# Shaping a minibinder against a TipAS antibiotic-recognition domain

The surface covered by the binder was a mostly helical face of a TipAS antibiotic-recognition domain-containing protein from Mycobacteroides, where aromatic and aliphatic side chains lay among scattered charges. The binder, 68 residues in three helices, laid its long first helix across this face.

Target sequence: MPKSNESPLLGEFFSKLSFSDFWCGTTKADWIRIKTESDRLLADLAAAKREGIEAGSQRANALAEAHRLGIETYYDCTAEMQVCLAQMYVADDRFRAYHDDAEPGLAQWLHDVVIASHDTAATT

Starting binder: SKEELKIFKNALKFAELRTMIKFEYVEKVPVEKLNEAFKEMWEKVKSNPDVDVMALGDEYLEKVKKNQ

Computed backbone of the complex, before any changes:
């Protein structure tokens, strides 16, 4: 995670998260498109879990990368940041319900997929 | 260091809450009102490592609902 004591990296992150900078360039139509893309990814994740796709597999790793790239709509997303988000989805009732409404157990499955995607060597 | 990490994790969580609320209300509330309500709450997140992010998200949602 970024640390402020050696650079302005935390300030740069907050700048990207600045509502005025982000929202100035993003219209209602853009937000509807982003929502549509997010819903599609959620459906793809749910379908993969229903199909029994395992954490660490090539298919699961591709989905984890798609999730990370979706986050990059808003800010640069490192592996550590993605893991933090995945842990939050499991720990928080509102985020867990969002995922599990699409497919029972999806929050935990996605967490496991994200963790494994960063533990796996890239050759397969 | 510890306080900065808490603020950083709170900011990630609040950004996710904002996105979820925006997705639900983007067709119901003018984007400008969603942005205005967010700016107010964001300053609290940036300055207080001990802020209750979920309570703050509920406060944001109530302001958004009043602009329907």
């Amino acid at each position: 995670m970024p640390k402020s004591n050696e650079s302005p990296l935390l300030g740069e992150f907050f700048s990207k998260l600045s509502f005025s900078d982000f929202w100035c360039g993003t219209t209602k139509a853009d937000w509807i498109r982003i929502k549509t893309e997010s819903d599609r990814l959620l459906a793809d994740l749910a379908a993969a879990k229903r199909e029994g796709i395992e954490a660490g597999s090539q298919r699961a790793n591709a989905l984890a990368e798609a999730h990370r790239l979706g986050i990059e709509t808003y800010y640069d997303c490192t592996a550590e940041m993605q893991v933090c988000l995945a842990q939050m989805y499991v720990a928080d009732d509102r985020f867990r319900a969002y995922h599990d409404d699409a497919e029972p157990g999806l929050a935990q499955w996605l967490h496991d997929v994200v963790i494994a995607s960063h533990d796996t060597a890239a050759t397969t | 260091s510890k306080e900065e990490l808490k603020i950083f994790k709170n900011a990630l969580k609040f950004a996710e809450l904002r996105t979820m609320i925006k997705f639900e209300y983007v067709e119901k509330v003018p984007v400008e009102k969603l942005n205005e309500a967010f700016k107010e709450m964001w300053e609290k997140v940036k300055s207080n490592p001990d802020v209750d992010v979920m309570a703050l998200g509920d406060e944001y949602l109530e302001k958004v609902k009043k602009n329907q």

All structures and binding outcomes here were computed, and none was measured. Each round changed the baseline, meaning the best design so far. Residues belong to the binder unless labelled as the target's.

## The charged edge and the tryptophan patch

Round 1 changed M to W at position 54, in the third helix, where methionine rested on target D92 and R94. Against the baseline, it was predicted to tie on binding and was not kept. The tryptophan added a hydrogen bond to target D92 and reached target F95, but contacts elsewhere came and went, perhaps cancelling any benefit.

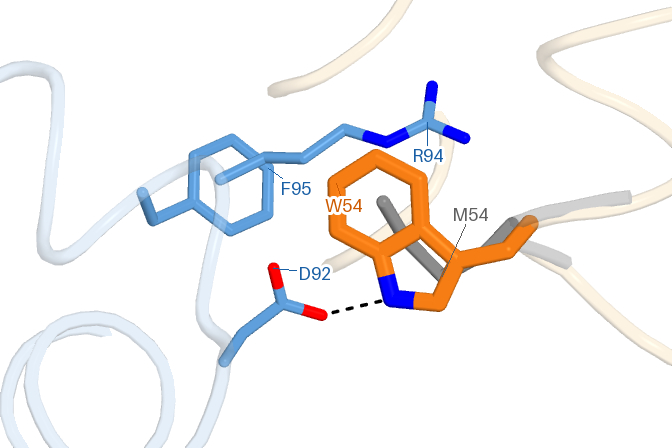
M to W at position 54, with the old side chain gray, the new one orange, and target D92, R94 and F95 blue. Only one of the repeated predictions is pictured each time, with dashes for its possible hydrogen bonds; a bond that most other predictions lack is treated as absent in the text.

Round 2 changed K to L at position 22, a first-helix lysine lying against target W23 and W31. Following this change, the target was expected to be bound far better, and the variant became the baseline. Leucine touched the same tryptophans. It probably suited them because it could cover their rings without drawing a charge away from water.

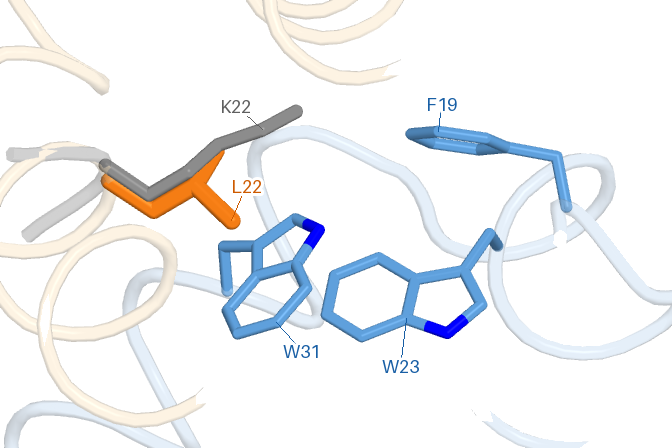
K to L at position 22, beside target F19, W23 and W31.

## Along the first helix and its neighbours

Round 3 combined F to Y at position 8, L to R at position 17 and F to E at position 38. F8 had touched target L10, F13 and M81, L17 had grazed target F95, and F38 had met target F19. The modelled result was a loss in binding, so the baseline stood. Y8 kept its partners, R17 sat near the similarly charged target R94, and E38 made no lasting contact. Repulsion and lost aromatic packing were both plausible causes.

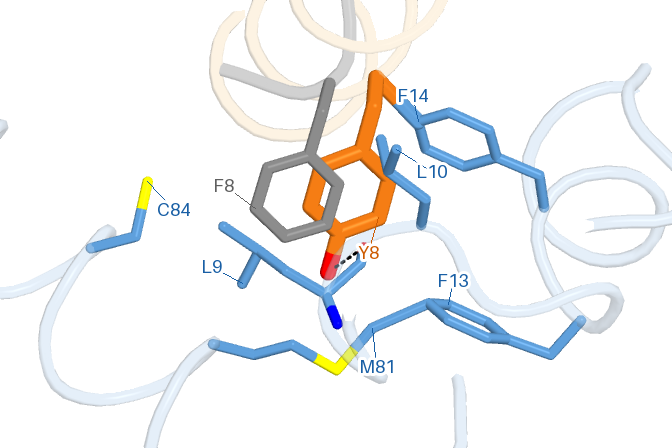
F to Y at position 8, among target L9, L10, F13 and M81.

Round 4 changed K to Y at position 13, F to I at position 23 and N to W at position 35. K13 had lain on target M88 and F95, F23 on target W31, I34, K35 and S38, and N35 on target F19. Predicted binding deteriorated sharply, and the set was dropped. Y13 kept its partners and W35 moved to target W23, while I23 no longer reached target I34 or S38. The smaller side chain may have left a gap, though its effect was not isolated.

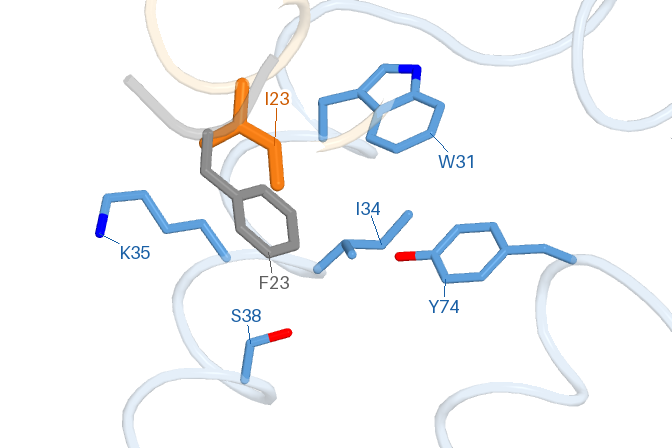
F to I at position 23, facing target W31, I34, K35 and S38.

Round 5 changed R to M at position 18, N to D at position 48 and K to V at position 63. R18 had leaned on target W23 and hydrogen-bonded to the backbone of target L17; the others had no stable target contact. The computed verdict was improved binding, and all three entered the baseline. M18 gave up the hydrogen bond but stayed on target W23, now joined by T19, while D48 and V63 remained off the interface. An uncharged neighbour may again have suited the tryptophan, but the credit belonged to the set.

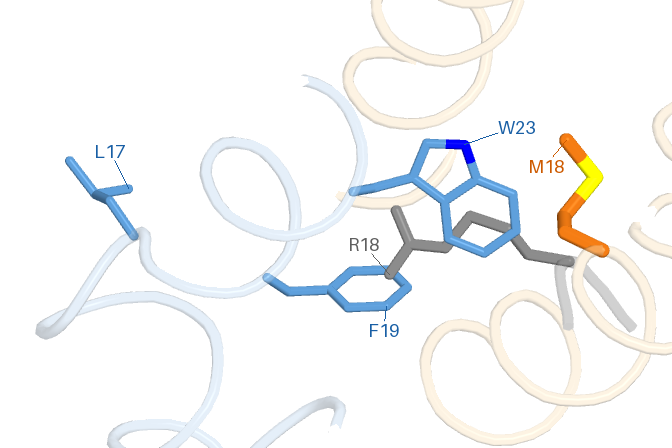
R to M at position 18, near target L17, F19 and W23.

Round 6 changed F to L at position 8, whose ring touched target L9, L10, F13 and M81. Against the baseline, leucine likely tied on predicted binding and was not adopted. It retained only target L10, while L12 picked up target M81, possibly compensating in part.

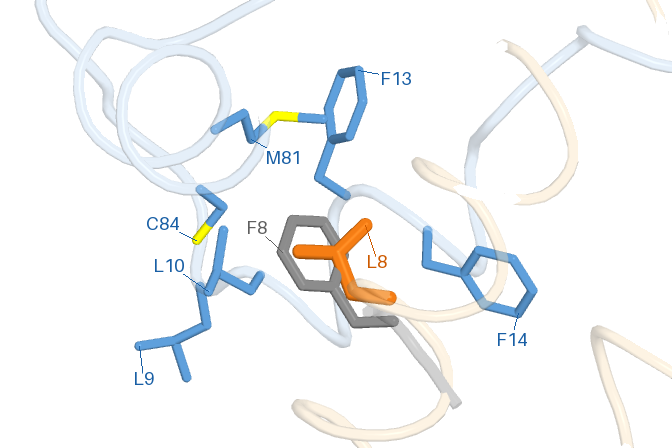
F to L at position 8, among target L9, L10, F13 and M81.

## The loop, the second helix and the rim

Round 7 changed V to E at position 29, a loop residue with a backbone hydrogen bond to target K28. Afterwards, the target was expected to be bound far worse, and valine stayed. Glutamate only brushed target K28, and the hydrogen bond vanished. The loop's shape may have mattered more than offering the lysine an opposite charge.

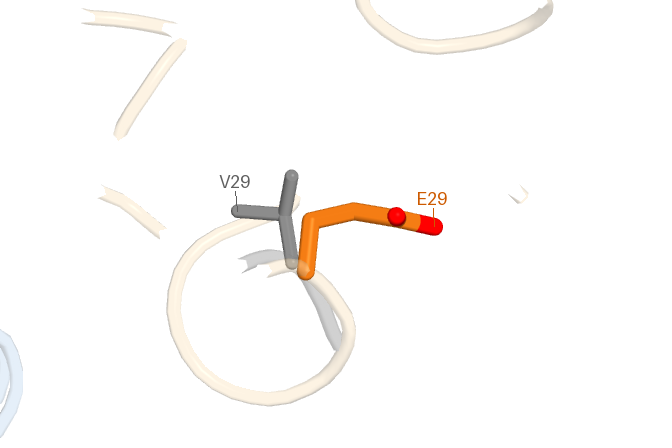
V to E at position 29, with no target residue near enough to draw.

Round 8 changed F to W at position 38, in the second helix, where the ring met target F19, S20 and W23. The modelled result was a large loss in binding, and the change was discarded. Tryptophan kept target F19 and W23 but lost target S20; T19 also left target W23, and the hydrogen bond at V29 disappeared. The larger ring probably disturbed a close fit.

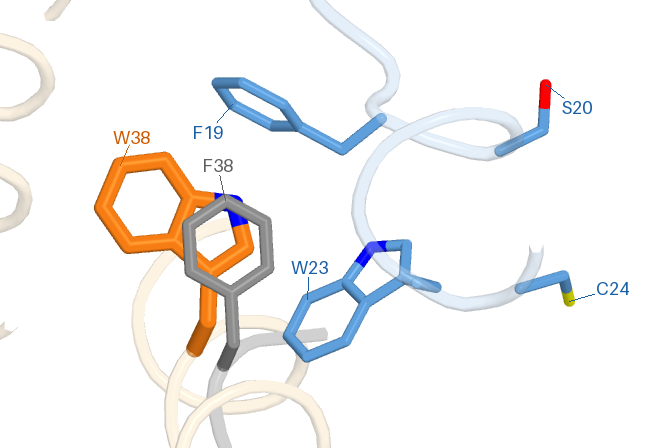
F to W at position 38, against target F19, S20, W23 and C24.

Round 9 changed L to Q at position 17, which rested against target R94. Predicted binding held steady, so the baseline remained. Glutamine only skimmed target R94 and F95, suggesting that the leucine's packing had contributed little.

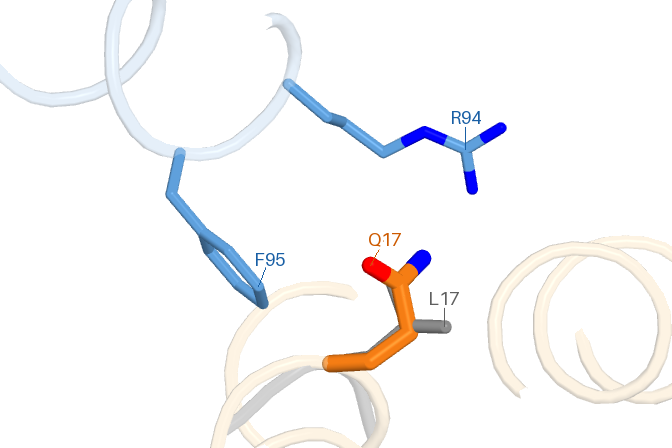
L to Q at position 17, beside target R94 and F95.

Round 10 changed K to L at position 28, V to L at position 29 and K to E at position 46. Binder K28 had grazed target K28, V29 had made its backbone hydrogen bond there, and K46 had touched target F14. The computed verdict was worsened binding, and none was kept. Each replacement preserved the old contact, so the contacts did not explain the loss.

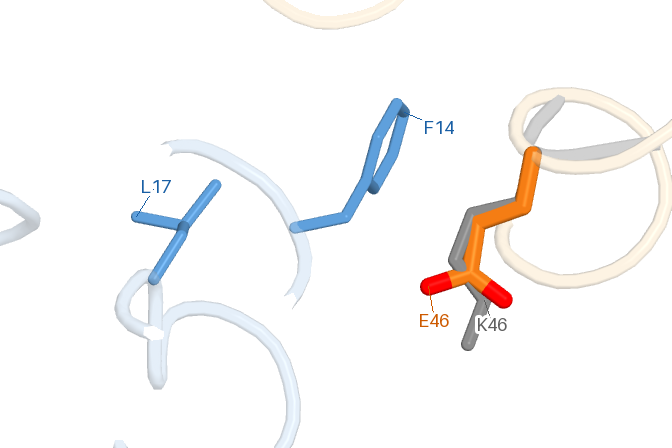
K to E at position 46, near target F14 and L17.

## The aromatic surface under the first helix

Round 11 changed F to M at position 8, F to Y at position 23 and M to W at position 54. F8 had touched target L9, L10, F13 and M81, F23 had filled its site by target W31, and M54 had met target R94. Against the baseline, the trio was predicted to lose heavily and was set aside. M8 lost target M81, W54 added target D92 and F95, and Y23 kept its packing while hydrogen-bonding to target Y74. Earlier single changes at positions 8 and 54 had tied, casting suspicion on the cost of burying the tyrosine hydroxyl, without proving it.

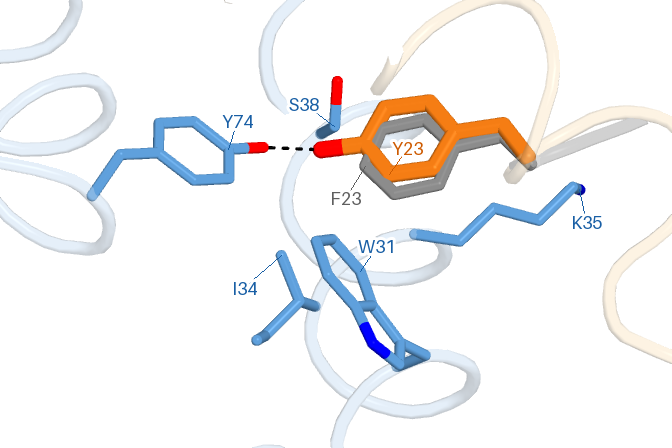
F to Y at position 23, with target W31, I34, K35, S38 and Y74.

Round 12 changed A to W at position 11, F to R at position 14 and A to V at position 15. A11 had sat on target F13 and A15 on target F19, which binder F14 grazed. Following these changes, the target was expected to be bound far worse, and the baseline stood. W11 met target G11 and F14, V15 met target Y75, and R14 found no steady partner. I7, K13 and E16 all lost contacts, suggesting that bulk at the alanine positions had displaced the helix.

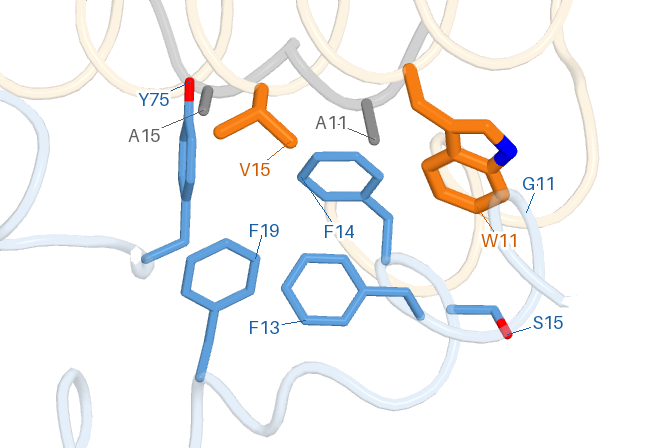
A to W at position 11 and A to V at position 15, near target G11, F13, F14, F19 and Y75.

## The ends of the first helix

Round 13 changed L to I at position 17, E to D at position 27 and D to G at position 58. L17 had touched target R94, with which D58 formed a salt bridge. E27 had met target I32 and made a backbone hydrogen bond to target K28. The modelled result was a large loss, and the set was rejected. I17 shifted to target F95, D27 only grazed target K28, and the salt bridge was gone. Lost polar contacts, or glycine loosening the third helix, could have been responsible.

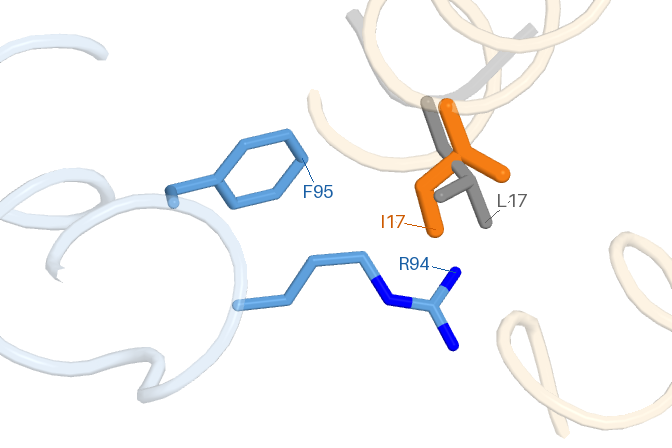
L to I at position 17, beside target R94 and F95.

Round 14 changed E to P at position 4, which lay on target L10. Predicted binding deteriorated, and glutamate stayed. Proline made only glancing contact with target S7 and L10, and distant contacts shifted, with V29 losing its hydrogen bond. Proline restricts the backbone and may have altered how the helix sat.

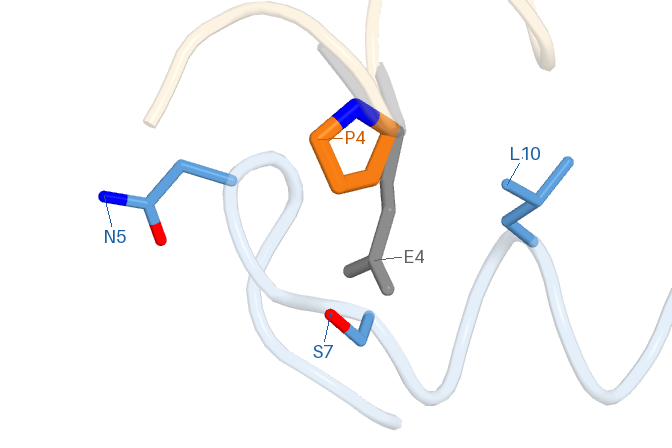
E to P at position 4, near target N5, S7 and L10.

## The pocket around target Y89

Round 15 changed E to S at position 16, where glutamate touched target L85, M88, Y89 and F95 and hydrogen-bonded to that tyrosine. The computed verdict was steady binding, and the baseline was retained. Serine touched only target F95. Perhaps the glutamate's contacts had only just repaid the cost of partly burying its charge.

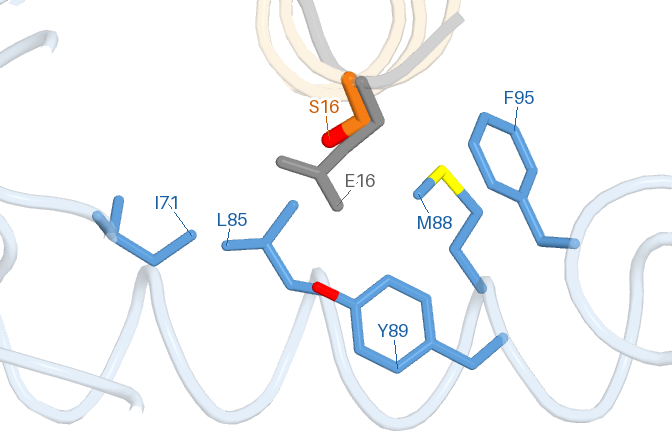
E to S at position 16, among target L85, M88, Y89 and F95.

Round 16 changed E to F at position 4, E to Y at position 16 and E to F at position 27. These glutamates had contacted target L10, the target Y89 pocket, and target K28 and I32, respectively. Against the baseline, the variant was predicted to lose by a wide margin and was dropped. F4 kept target L10. Y16 left target L85 and M88 and hydrogen-bonded to target H99 instead of Y89. F27 touched target I32 and K35 but lost the backbone hydrogen bond. Crowding or that lost bond may have contributed.

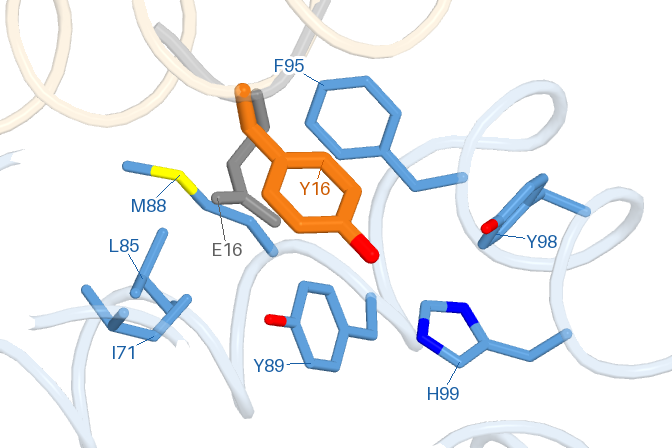
E to Y at position 16, with target L85, M88, Y89, F95 and H99.

Round 17 changed K to V at position 13, E to K at position 16 and K to R at position 46. K13 had touched target M88 and F95 and formed a salt bridge with target D92, E16 had occupied its pocket, and K46 had met target F14. With these changes, the target was expected to be bound far worse, and none was adopted. V13 kept the packing without the salt bridge, K16 touched only target Y89 and F95 with no hydrogen bond, and R46 stayed on target F14. The broken ion pair and a positive charge in a largely nonpolar pocket were both possible causes.

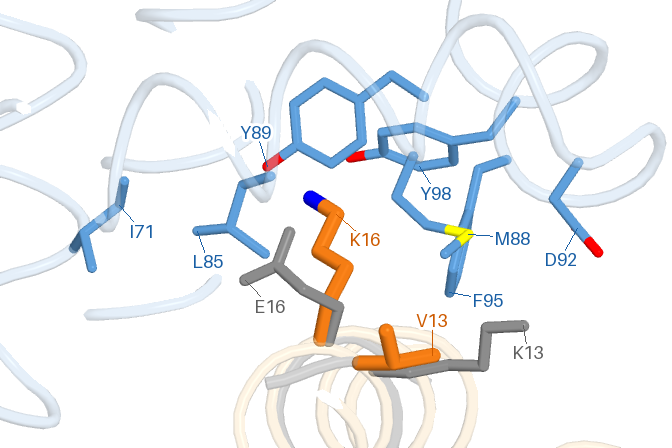
E to K at position 16 and K to V at position 13, near target M88, Y89, D92 and F95.

## The whole interface

The best design carried K to L at position 22 from round 2, plus R to M at position 18, N to D at position 48 and K to V at position 63 from round 5. It was predicted to bind far better than the start, with a confidently modelled interface.

Final binder: SKEELKIFKNALKFAELMTMILFEYVEKVPVEKLNEAFKEMWEKVKSDPDVDVMALGDEYLEVVKKNQ

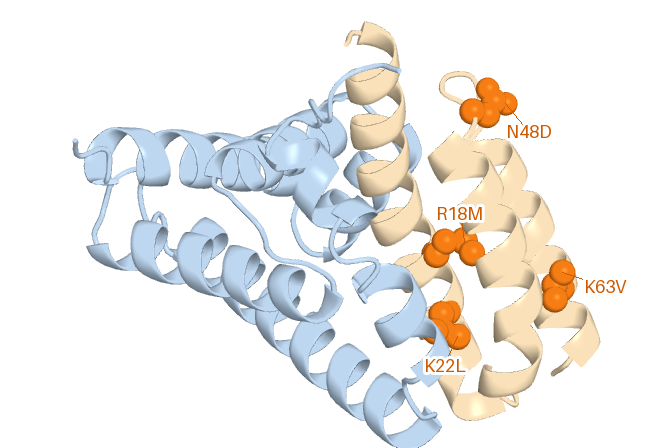
The final complex, with the target pale blue, the binder pale orange and side chains that differ from the start as orange spheres.

The predictions favored uncharged, hydrophobic side chains against target W23 and W31: leucine at position 22 most clearly, and methionine at 18 as part of a set. They favored phenylalanine over tryptophan at 38, and valine at 29 with its backbone hydrogen bond to target K28. With less certainty, because the changes came in groups, they favored phenylalanine at 23, small residues at 11 and 15, glutamate at 27, and the salt bridges from K13 to target D92 and from D58 to target R94.

Positions 8, 16, 17 and 54 each tolerated a substitution, although designs with tyrosine or lysine at 16, or arginine or isoleucine at 17, fared worse. The changes to avoid were proline at 4, glutamate at 29 and extra bulk where the fit already appeared close. Overall, the predictions favored covering the target's aromatic rings with nonpolar side chains of matching size while preserving the polar contacts around them.